The target is a carrier domain-containing protein, or possibly one domain of it. Its binding site is a largely hydrophobic helical surface bordered by an acidic loop.

Target sequence: MKKGEILAELKKAIYEVQDLSGEKYFEINEHTIPIGNLPGFDSFRVLETLFIVSTALGLEIEDDINLFISPDENRALQLHEISDRIYKQIK

The starting design, a 66-residue minibinder: NPGRKFTLAGFIEAALEAAGNDEKVALKLLQKLAKKGYTAEDLKAIYEATSREEFIEFLKEILASN

Predicted starting complex, target first:
């Protein structure tokens, strides 16, 4: 699994979640902060996003649902930072 | 049943099983949970308070509901 594949799947999953939730389509990139930059993107949207990414890539994420927030800095993360965290979870 | 720790993998496996391993049905299940007002924190609490089988039955009940 390459890091770039995770980021690409994150982008695709977030677009799908926007569509499923009926939210306005917002253009996203690797610097987008989903919690805070995208309207209606709460912890449930995090769960939906991670469901889509995990099933698309066959990932087993053994962590909690808070991958979109830095536990150390209590800060909402950019997409590339989230993809890095997911990559570190892969065994 | 002692409390068990929530994991994304465990939740995803349960949601897929409740949905008959159909990813589209599992996504509909997640949408129903959101429409019924469940938060991610609610689901984590229910997951940790139940066995795997009890959690799957809860999800099946949600899926069968209107």
């Amino acid at each position: 699994m390459k890091k770039g594949e995770i980021l690409a799947e994150l982008k695709k999953a977030i677009y799908e979640v926007q569509d499923l939730s009926g939210e306005k389509y917002f253009e996203i990139n690797e610097h987008t902060i989903p919690i805070g930059n995208l309207p209606g993107f709460d912890s449930f949207r995090v769960l939906e996003t991670l469901f889509i990414v995990s099933t698309a890539l066959g990932l087993e994420i053994e962590d909690d649902i808070n991958l979109f927030i830095s536990p150390d800095e209590n800060r909402a993360l950019q997409l590339h930072e989230i993809s890095d965290r997911i990559y570190k979870q892969i065994k | 049943n002692p409390g068990r720790k929530f994991t994304l993998a465990g939740f995803i496996e349960a949601a897929l099983e409740a949905a008959g391993n159909d990813e589209k049905v599992a996504l509909k299940l997640l949408q129903k949970l959101a429409k019924k007002g469940y938060t991610a924190e609610d689901l984590k609490a229910i997951y940790e308070a139940t066995s795997r089988e009890e959690f799957i039955e809860f999800l099946k009940e949600i899926l069968a509901s209107n």

All structures and changes in binding described here are computed, and none has been checked by experiment.

Initially, binder helix 1 lies against target Phe51 and the loop from Glu60 to Asp64. Helix 2 spans target Leu20, Phe44 and Phe51, while helix 3 reaches target Ser43, Phe44 and Asp64. Each round mutates the template, meaning the best binder so far.

What does Glu23→Leu/Leu27→Met do in helix 2? Predicted affinity falls, and the template stays. Leu23 gains contact with target Phe51, while Met27 keeps leucine's partners, target Phe51 and Ile52. Farther away, binder Leu8 loses its backbone hydrogen bond to target Asp63, which may outweigh the added packing.

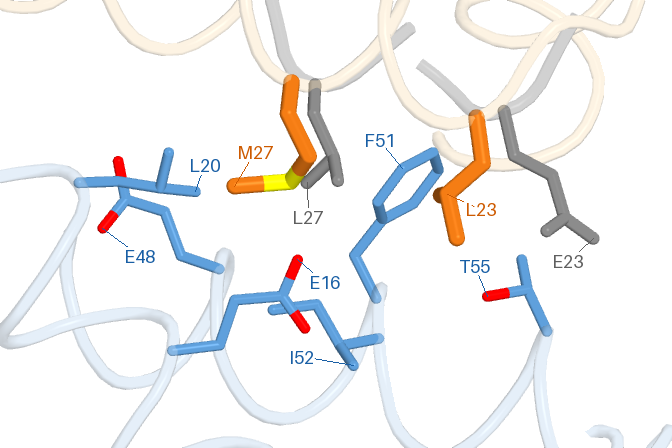
Glu23→Leu/Leu27→Met near target Phe51 and Ile52, with old side chains gray, new ones orange and target residues blue. In every panel, a dashed line is a polar contact in that particular model; some don't hold up in repeat predictions, and the text doesn't count them.

How does Ala26→Gly/Gln31→Arg fare in the same helix? It brings a predicted gain and becomes the template. Gln31 only rested against target Leu20; Arg31 adds a salt bridge to target Glu48 and hydrogen bonds to target Ser21 and the Val17 backbone. These plausibly offset the nearby positive charge of target Arg45 and Gly26's reduced contact with target Phe51, though neither mutation is tested alone.

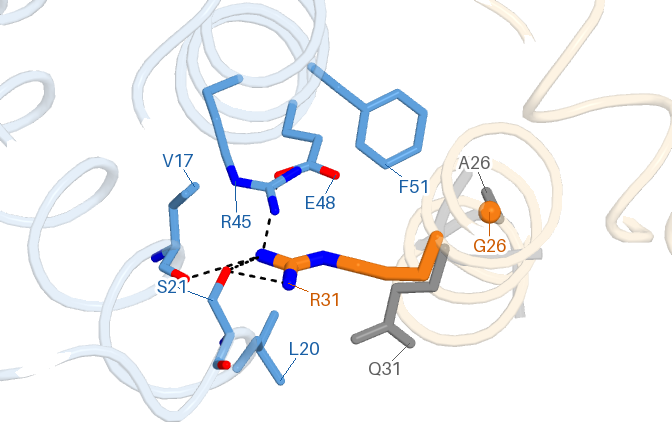
Ala26→Gly/Gln31→Arg with target Val17, Ser21, Glu48 and Phe51.

What follows from Leu16→Glu/Ala40→Ile/Leu43→Asp? A large predicted loss rules it out, and no reliable complex emerges. In the template, Leu16 covers target Phe51 and Thr55, Ala40 meets target Ser43, Leu47 and Ile65, and Leu43 touches target Phe44. Burying two carboxylates in place of leucines is probably costly.

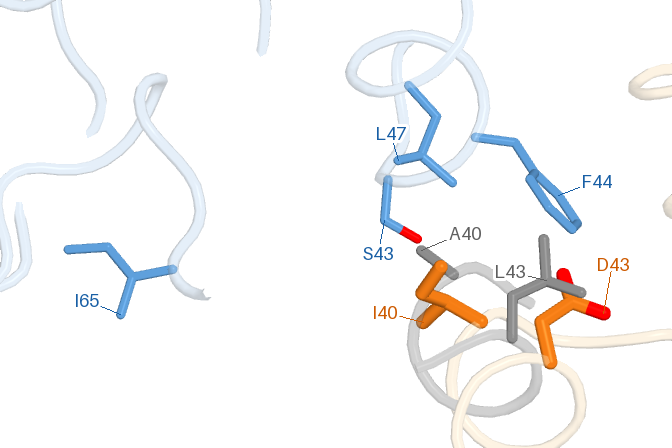
Ala40→Ile/Leu43→Asp beside target Ser43, Phe44 and Leu47.

And Ala9→Tyr/Leu30→Arg/Leu43→Ile? This variant is expected to be a much weaker binder, and its placement is uncertain. Ala9 normally sits against the target loop and Leu30 against target Glu48 and Phe51, so crowding or a buried charge could be responsible.

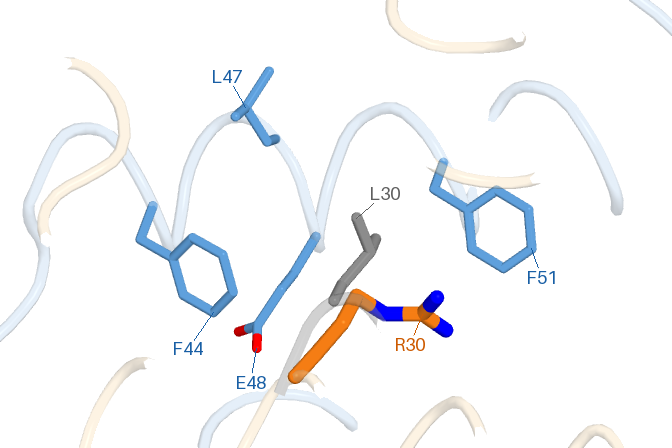
Leu30→Arg among target Phe44, Leu47, Glu48 and Phe51.

Does Ala40→Val in helix 3 make a difference? Predicted affinity is about level, so the template stands. Valine keeps target Ser43 but trades target Leu47 and Ile65 for Phe44, apparently an even exchange.

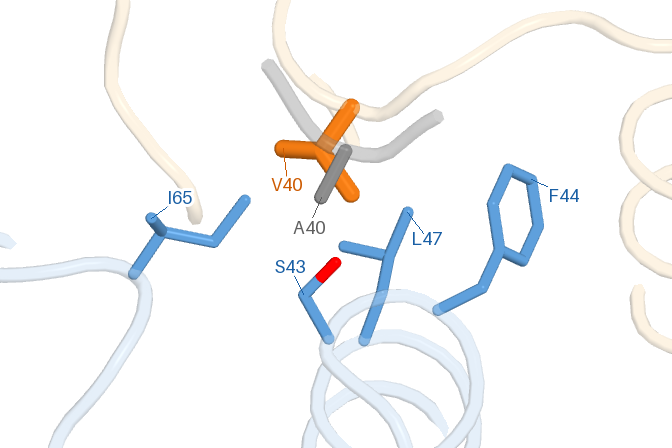
Ala40→Val with target Ser43, Phe44, Leu47 and Ile65.

What comes of Ala9→Met/Gly26→Met? Predicted affinity falls sharply, with no dependable binding arrangement. Ala9 lies close enough to target Ile61 for their backbones to hydrogen-bond, and Gly26 grazes target Phe51. One or both spaces may be too tight for methionine.

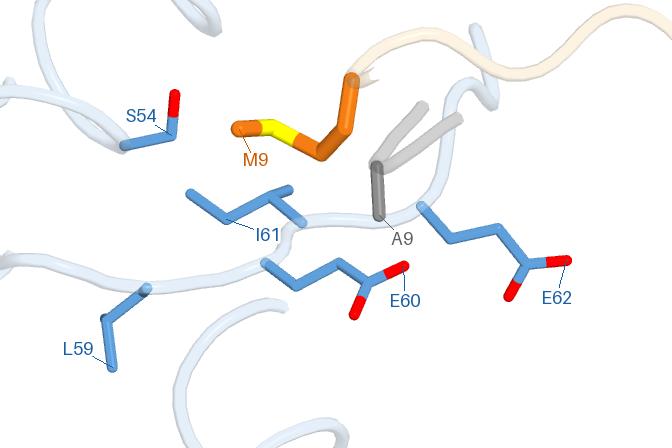
Ala9→Met near target Glu60, Ile61 and Glu62.

How about Leu16→Tyr/Ala40→Tyr? The pair gives a predicted loss. Tyr16 retains target Phe51 and Thr55, but Tyr40 keeps only target Leu47 of alanine's three partners. Binder Thr7 and Leu8 also lose loop contacts, suggesting that the rings shift the binder.

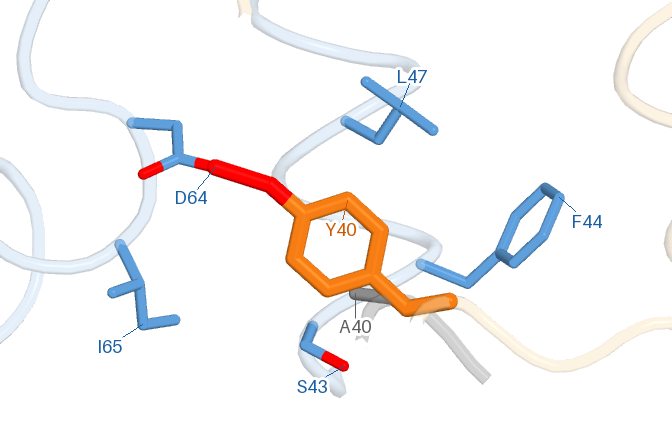
Ala40→Tyr beside target Ser43, Leu47 and Ile65.

What happens with Phe6→Leu, in the loop before helix 1? The predicted loss is large. The smaller side chain nearly loses touch with target Ile65, and binder Leu16 leaves target Thr55. Other contacts form, however, and these modest shifts do not explain so large a drop.

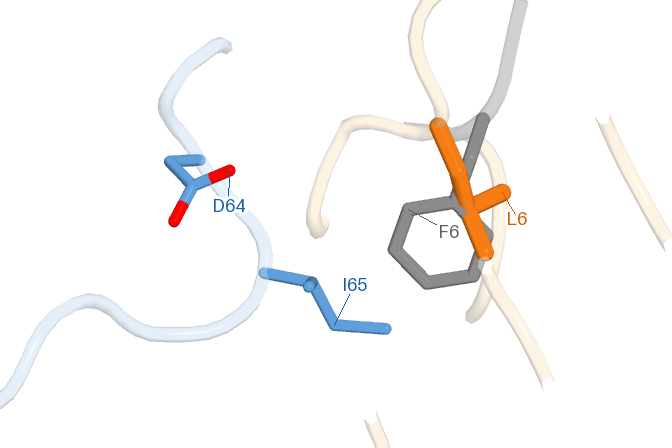
Phe6→Leu next to target Asp64 and Ile65.

Where does Ala34→Asn in helix 2 lead? Predicted affinity rises, and Asn34 joins the template. Both residues lie against target Phe44, while binder Lys44 gains packing with target Asp64. An amide may suit this spot near target Arg45, but the contacts offer no clear explanation.

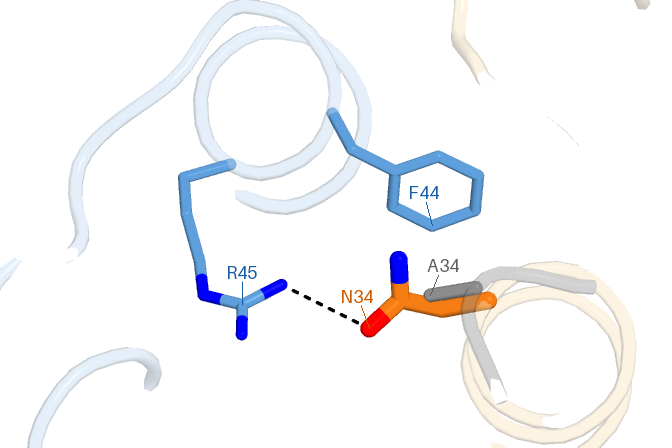
Ala34→Asn with target Phe44 and Arg45.

What is the effect of Phe11→Trp/Leu30→Arg? Predicted affinity drops steeply, and the binder cannot be placed with confidence. Tryptophan enlarges the ring facing target Leu47, and arginine replaces a leucine lying on target Phe51. Both Arg30 variants fare badly, which casts suspicion on that charge without isolating it.

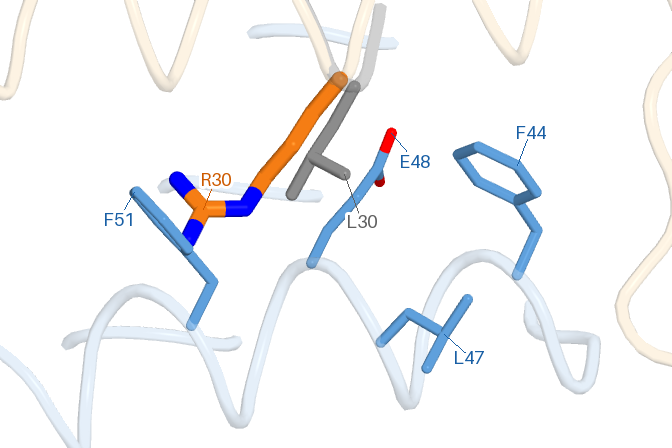
Leu30→Arg, overlaid on the earlier design's pose, near target Glu48 and Phe51.

How does the binder respond to Ile12→Leu/Tyr38→Leu/Glu41→Ile? It is expected to bind far more weakly. Leu12 keeps target Phe51 and adds target Leu50, while binder positions 38 and 41 had little contact to lose. Binder Leu16 slips off target Thr55, but the result remains largely unexplained.

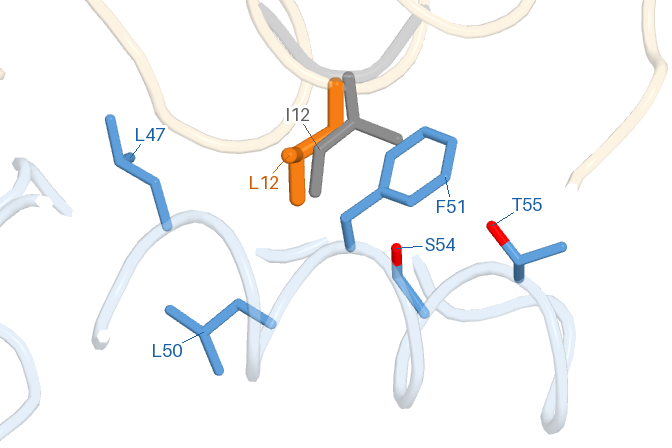
Ile12→Leu beside target Leu50, Phe51 and Thr55.

What does Ala9→Glu/Leu30→Phe/Ala40→Ser bring? It brings a large predicted loss. Phe30 adds contact with target Phe44, and Ser40 hydrogen-bonds to target Ser43. Glu9, however, loses the backbone bond to target Ile61 and sits near target Glu60 and Glu62, making repulsion a likely contributor.

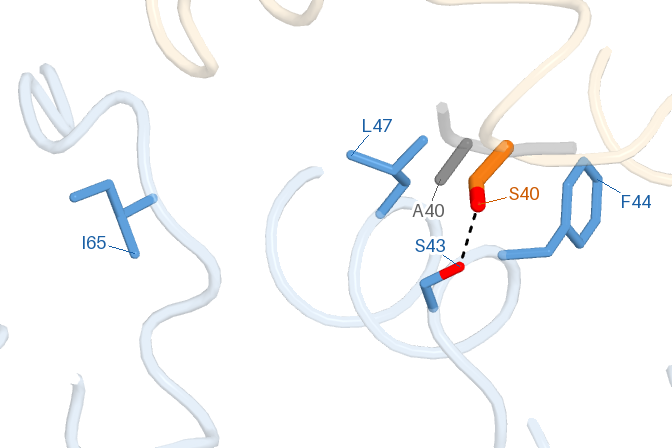
Ala40→Ser with target Ser43 and Leu47.

And Phe6→Ser/Ala15→Glu/Lys44→Ile? Predicted binding hardly changes, and the template is kept. Binder positions 6 and 44 release target Asp64 and Ile65, giving up a salt bridge, while Glu15 settles against target Phe51. Either the lost contacts matter little or new packing compensates; Phe6 is evidently replaceable in this combination.

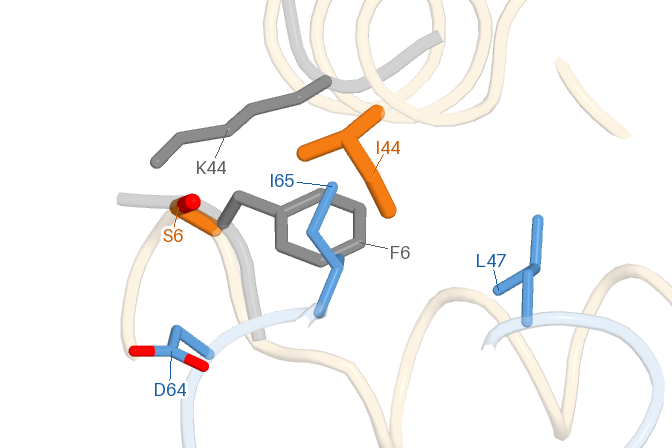
Phe6→Ser/Lys44→Ile near target Asp64 and Ile65.

How does Leu16→Met/Arg31→Trp/Lys44→Asn compare with the template? It is expected to be a much weaker binder. Met16 preserves leucine's contacts, but Trp31 gives up the bonds to target Ser21 and Glu48, and Asn44 loses the salt bridge to target Asp64. Since the previous round tolerates losing Lys44, removing Arg31 is the likelier cause.

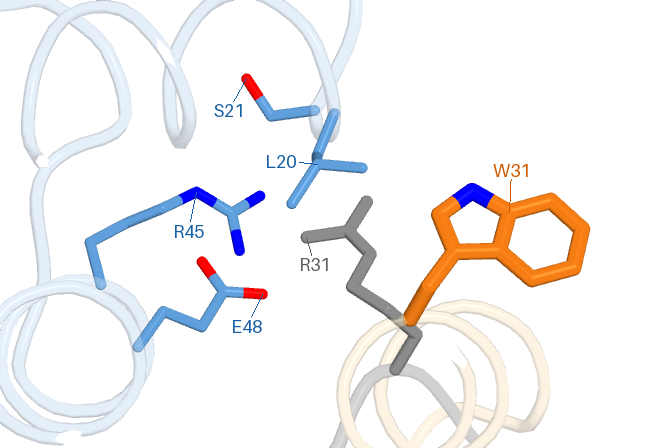
Arg31→Trp among target Leu20, Ser21, Arg45 and Glu48.

What results from Thr7→Ser/Gly10→Lys/Ala40→Val? A predicted gain makes this the template. Where Thr7 simply touched target Glu62, Ser7 hydrogen-bonds to it, as do the backbones of binder Leu8 and Ala9, although Leu8's bond to target Asp63 goes. Val40 meets target Ser43, Phe44 and Leu47, and Lys10 has no lasting partner. Valine alone was neutral earlier, so the bonds at the start of helix 1, a natural seat for a carboxylate, may explain the gain.

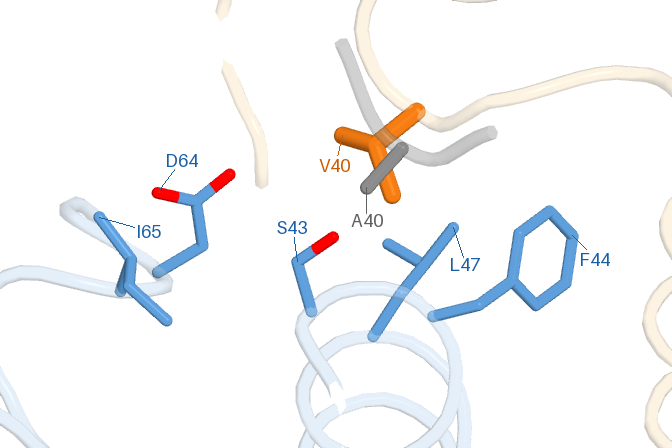
Ala40→Val against target Ser43, Phe44 and Leu47.

Does Ala15→Val in helix 1 change things? Predicted affinity holds steady, and alanine stays. Valine reaches target Phe51 more fully, but binder Ile12, Leu16 and Leu30 already surround that ring, perhaps leaving little to gain.

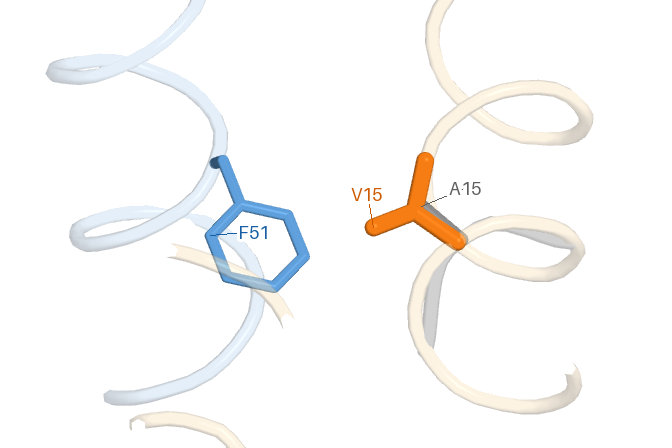
Ala15→Val beside target Phe51.

What about Ala9→Asn/Asn34→Ala? Predicted affinity falls. Asn9 still touches target Glu60 but lacks the backbone hydrogen bonds to target Ile61 and Glu62. Ala34 keeps target Phe44 but cannot form the hydrogen bond that Asn34 makes to target Arg45 in this template. Either loss could contribute.

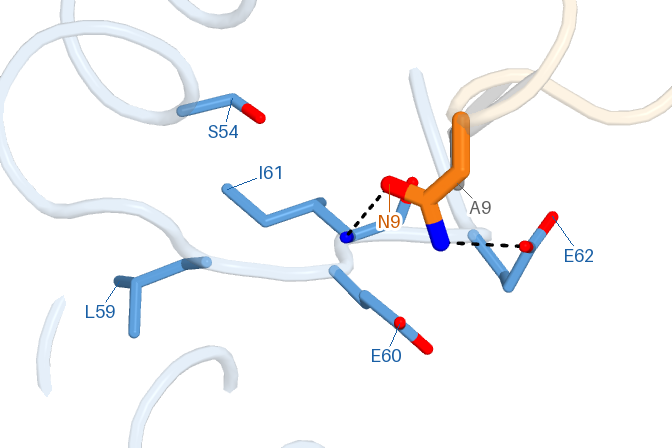
Ala9→Asn with target Glu60, Ile61 and Glu62.

How does Lys24→Phe/Leu33→Ile/Leu43→Val turn out? Predicted binding is essentially unchanged, so it is not adopted. Ile33 gains contact with target Phe44 as Val43 draws back from it, possibly cancelling out. Binder position 24 has no stable target contact either way.

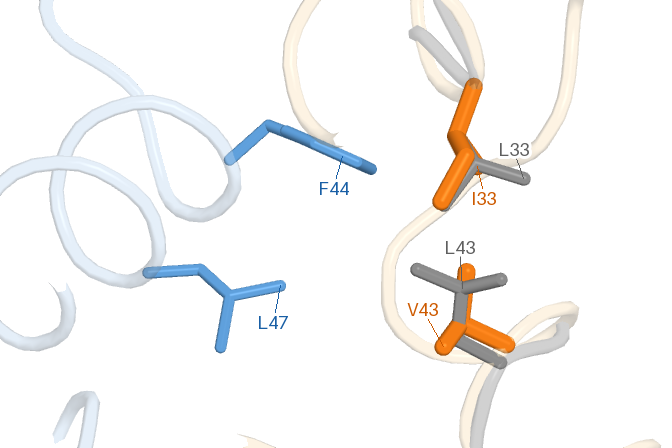
Leu33→Ile/Leu43→Val near target Phe44 and Leu47.

What does Phe11→Ala/Ile12→Lys do in helix 1? The outcome is a large predicted loss. Ala11 no longer reaches target Leu47, Lys12 brings a charge against target Phe51, and binder Ser7 and Leu8 lose their bonds to target Glu62. Poorer hydrophobic packing may loosen the hold on the loop.

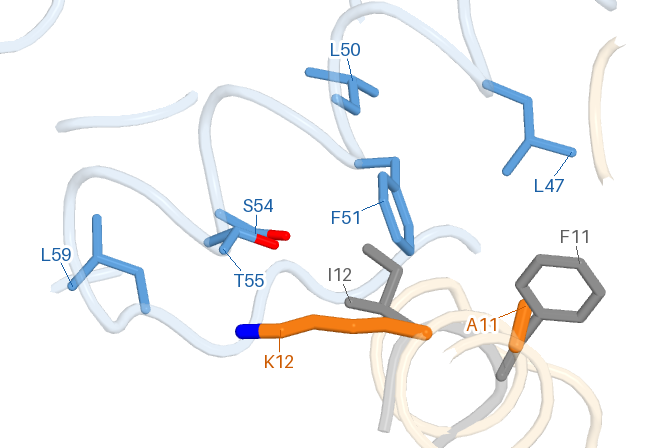
Phe11→Ala/Ile12→Lys with target Leu47, Phe51 and Ser54.

The best design carries Thr7→Ser/Gly10→Lys/Ala26→Gly/Gln31→Arg/Ala34→Asn/Ala40→Val and is expected to be a much stronger binder than the start, with a confidently modeled interface.

Final sequence: NPGRKFSLAKFIEAALEAAGNDEKVGLKLLRKLNKKGYTVEDLKAIYEATSREEFIEFLKEILASN

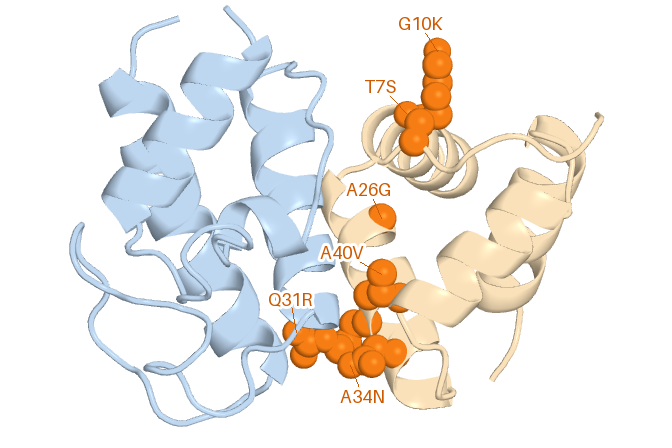
The final complex, with the target pale blue, the binder pale orange and side chains that differ from the start as orange spheres.

Against this target, the predictions favor a hydrophobic center with polar bonds at its edges. Binder Leu8, Phe11, Ile12, Leu16 and Leu30 cover target Leu47, Leu50 and Phe51. Nearby, a compact alanine or valine at position 40 and an aliphatic residue at 43 suit target Ser43 and Phe44. At one edge, binder Ser7 and a small Ala9 accompany close hydrogen bonding to the acidic loop. At the other, binder Arg31 links target Ser21 and Glu48, and binder Asn34 reaches target Arg45.

The predictions disfavor larger or acidic residues at binder position 9, charges at 12, 16, 30 or 43, and bulky rings at 31 or 40, although all these warnings come from combined mutations. Extra packing on target Phe51 alone brings no predicted gain.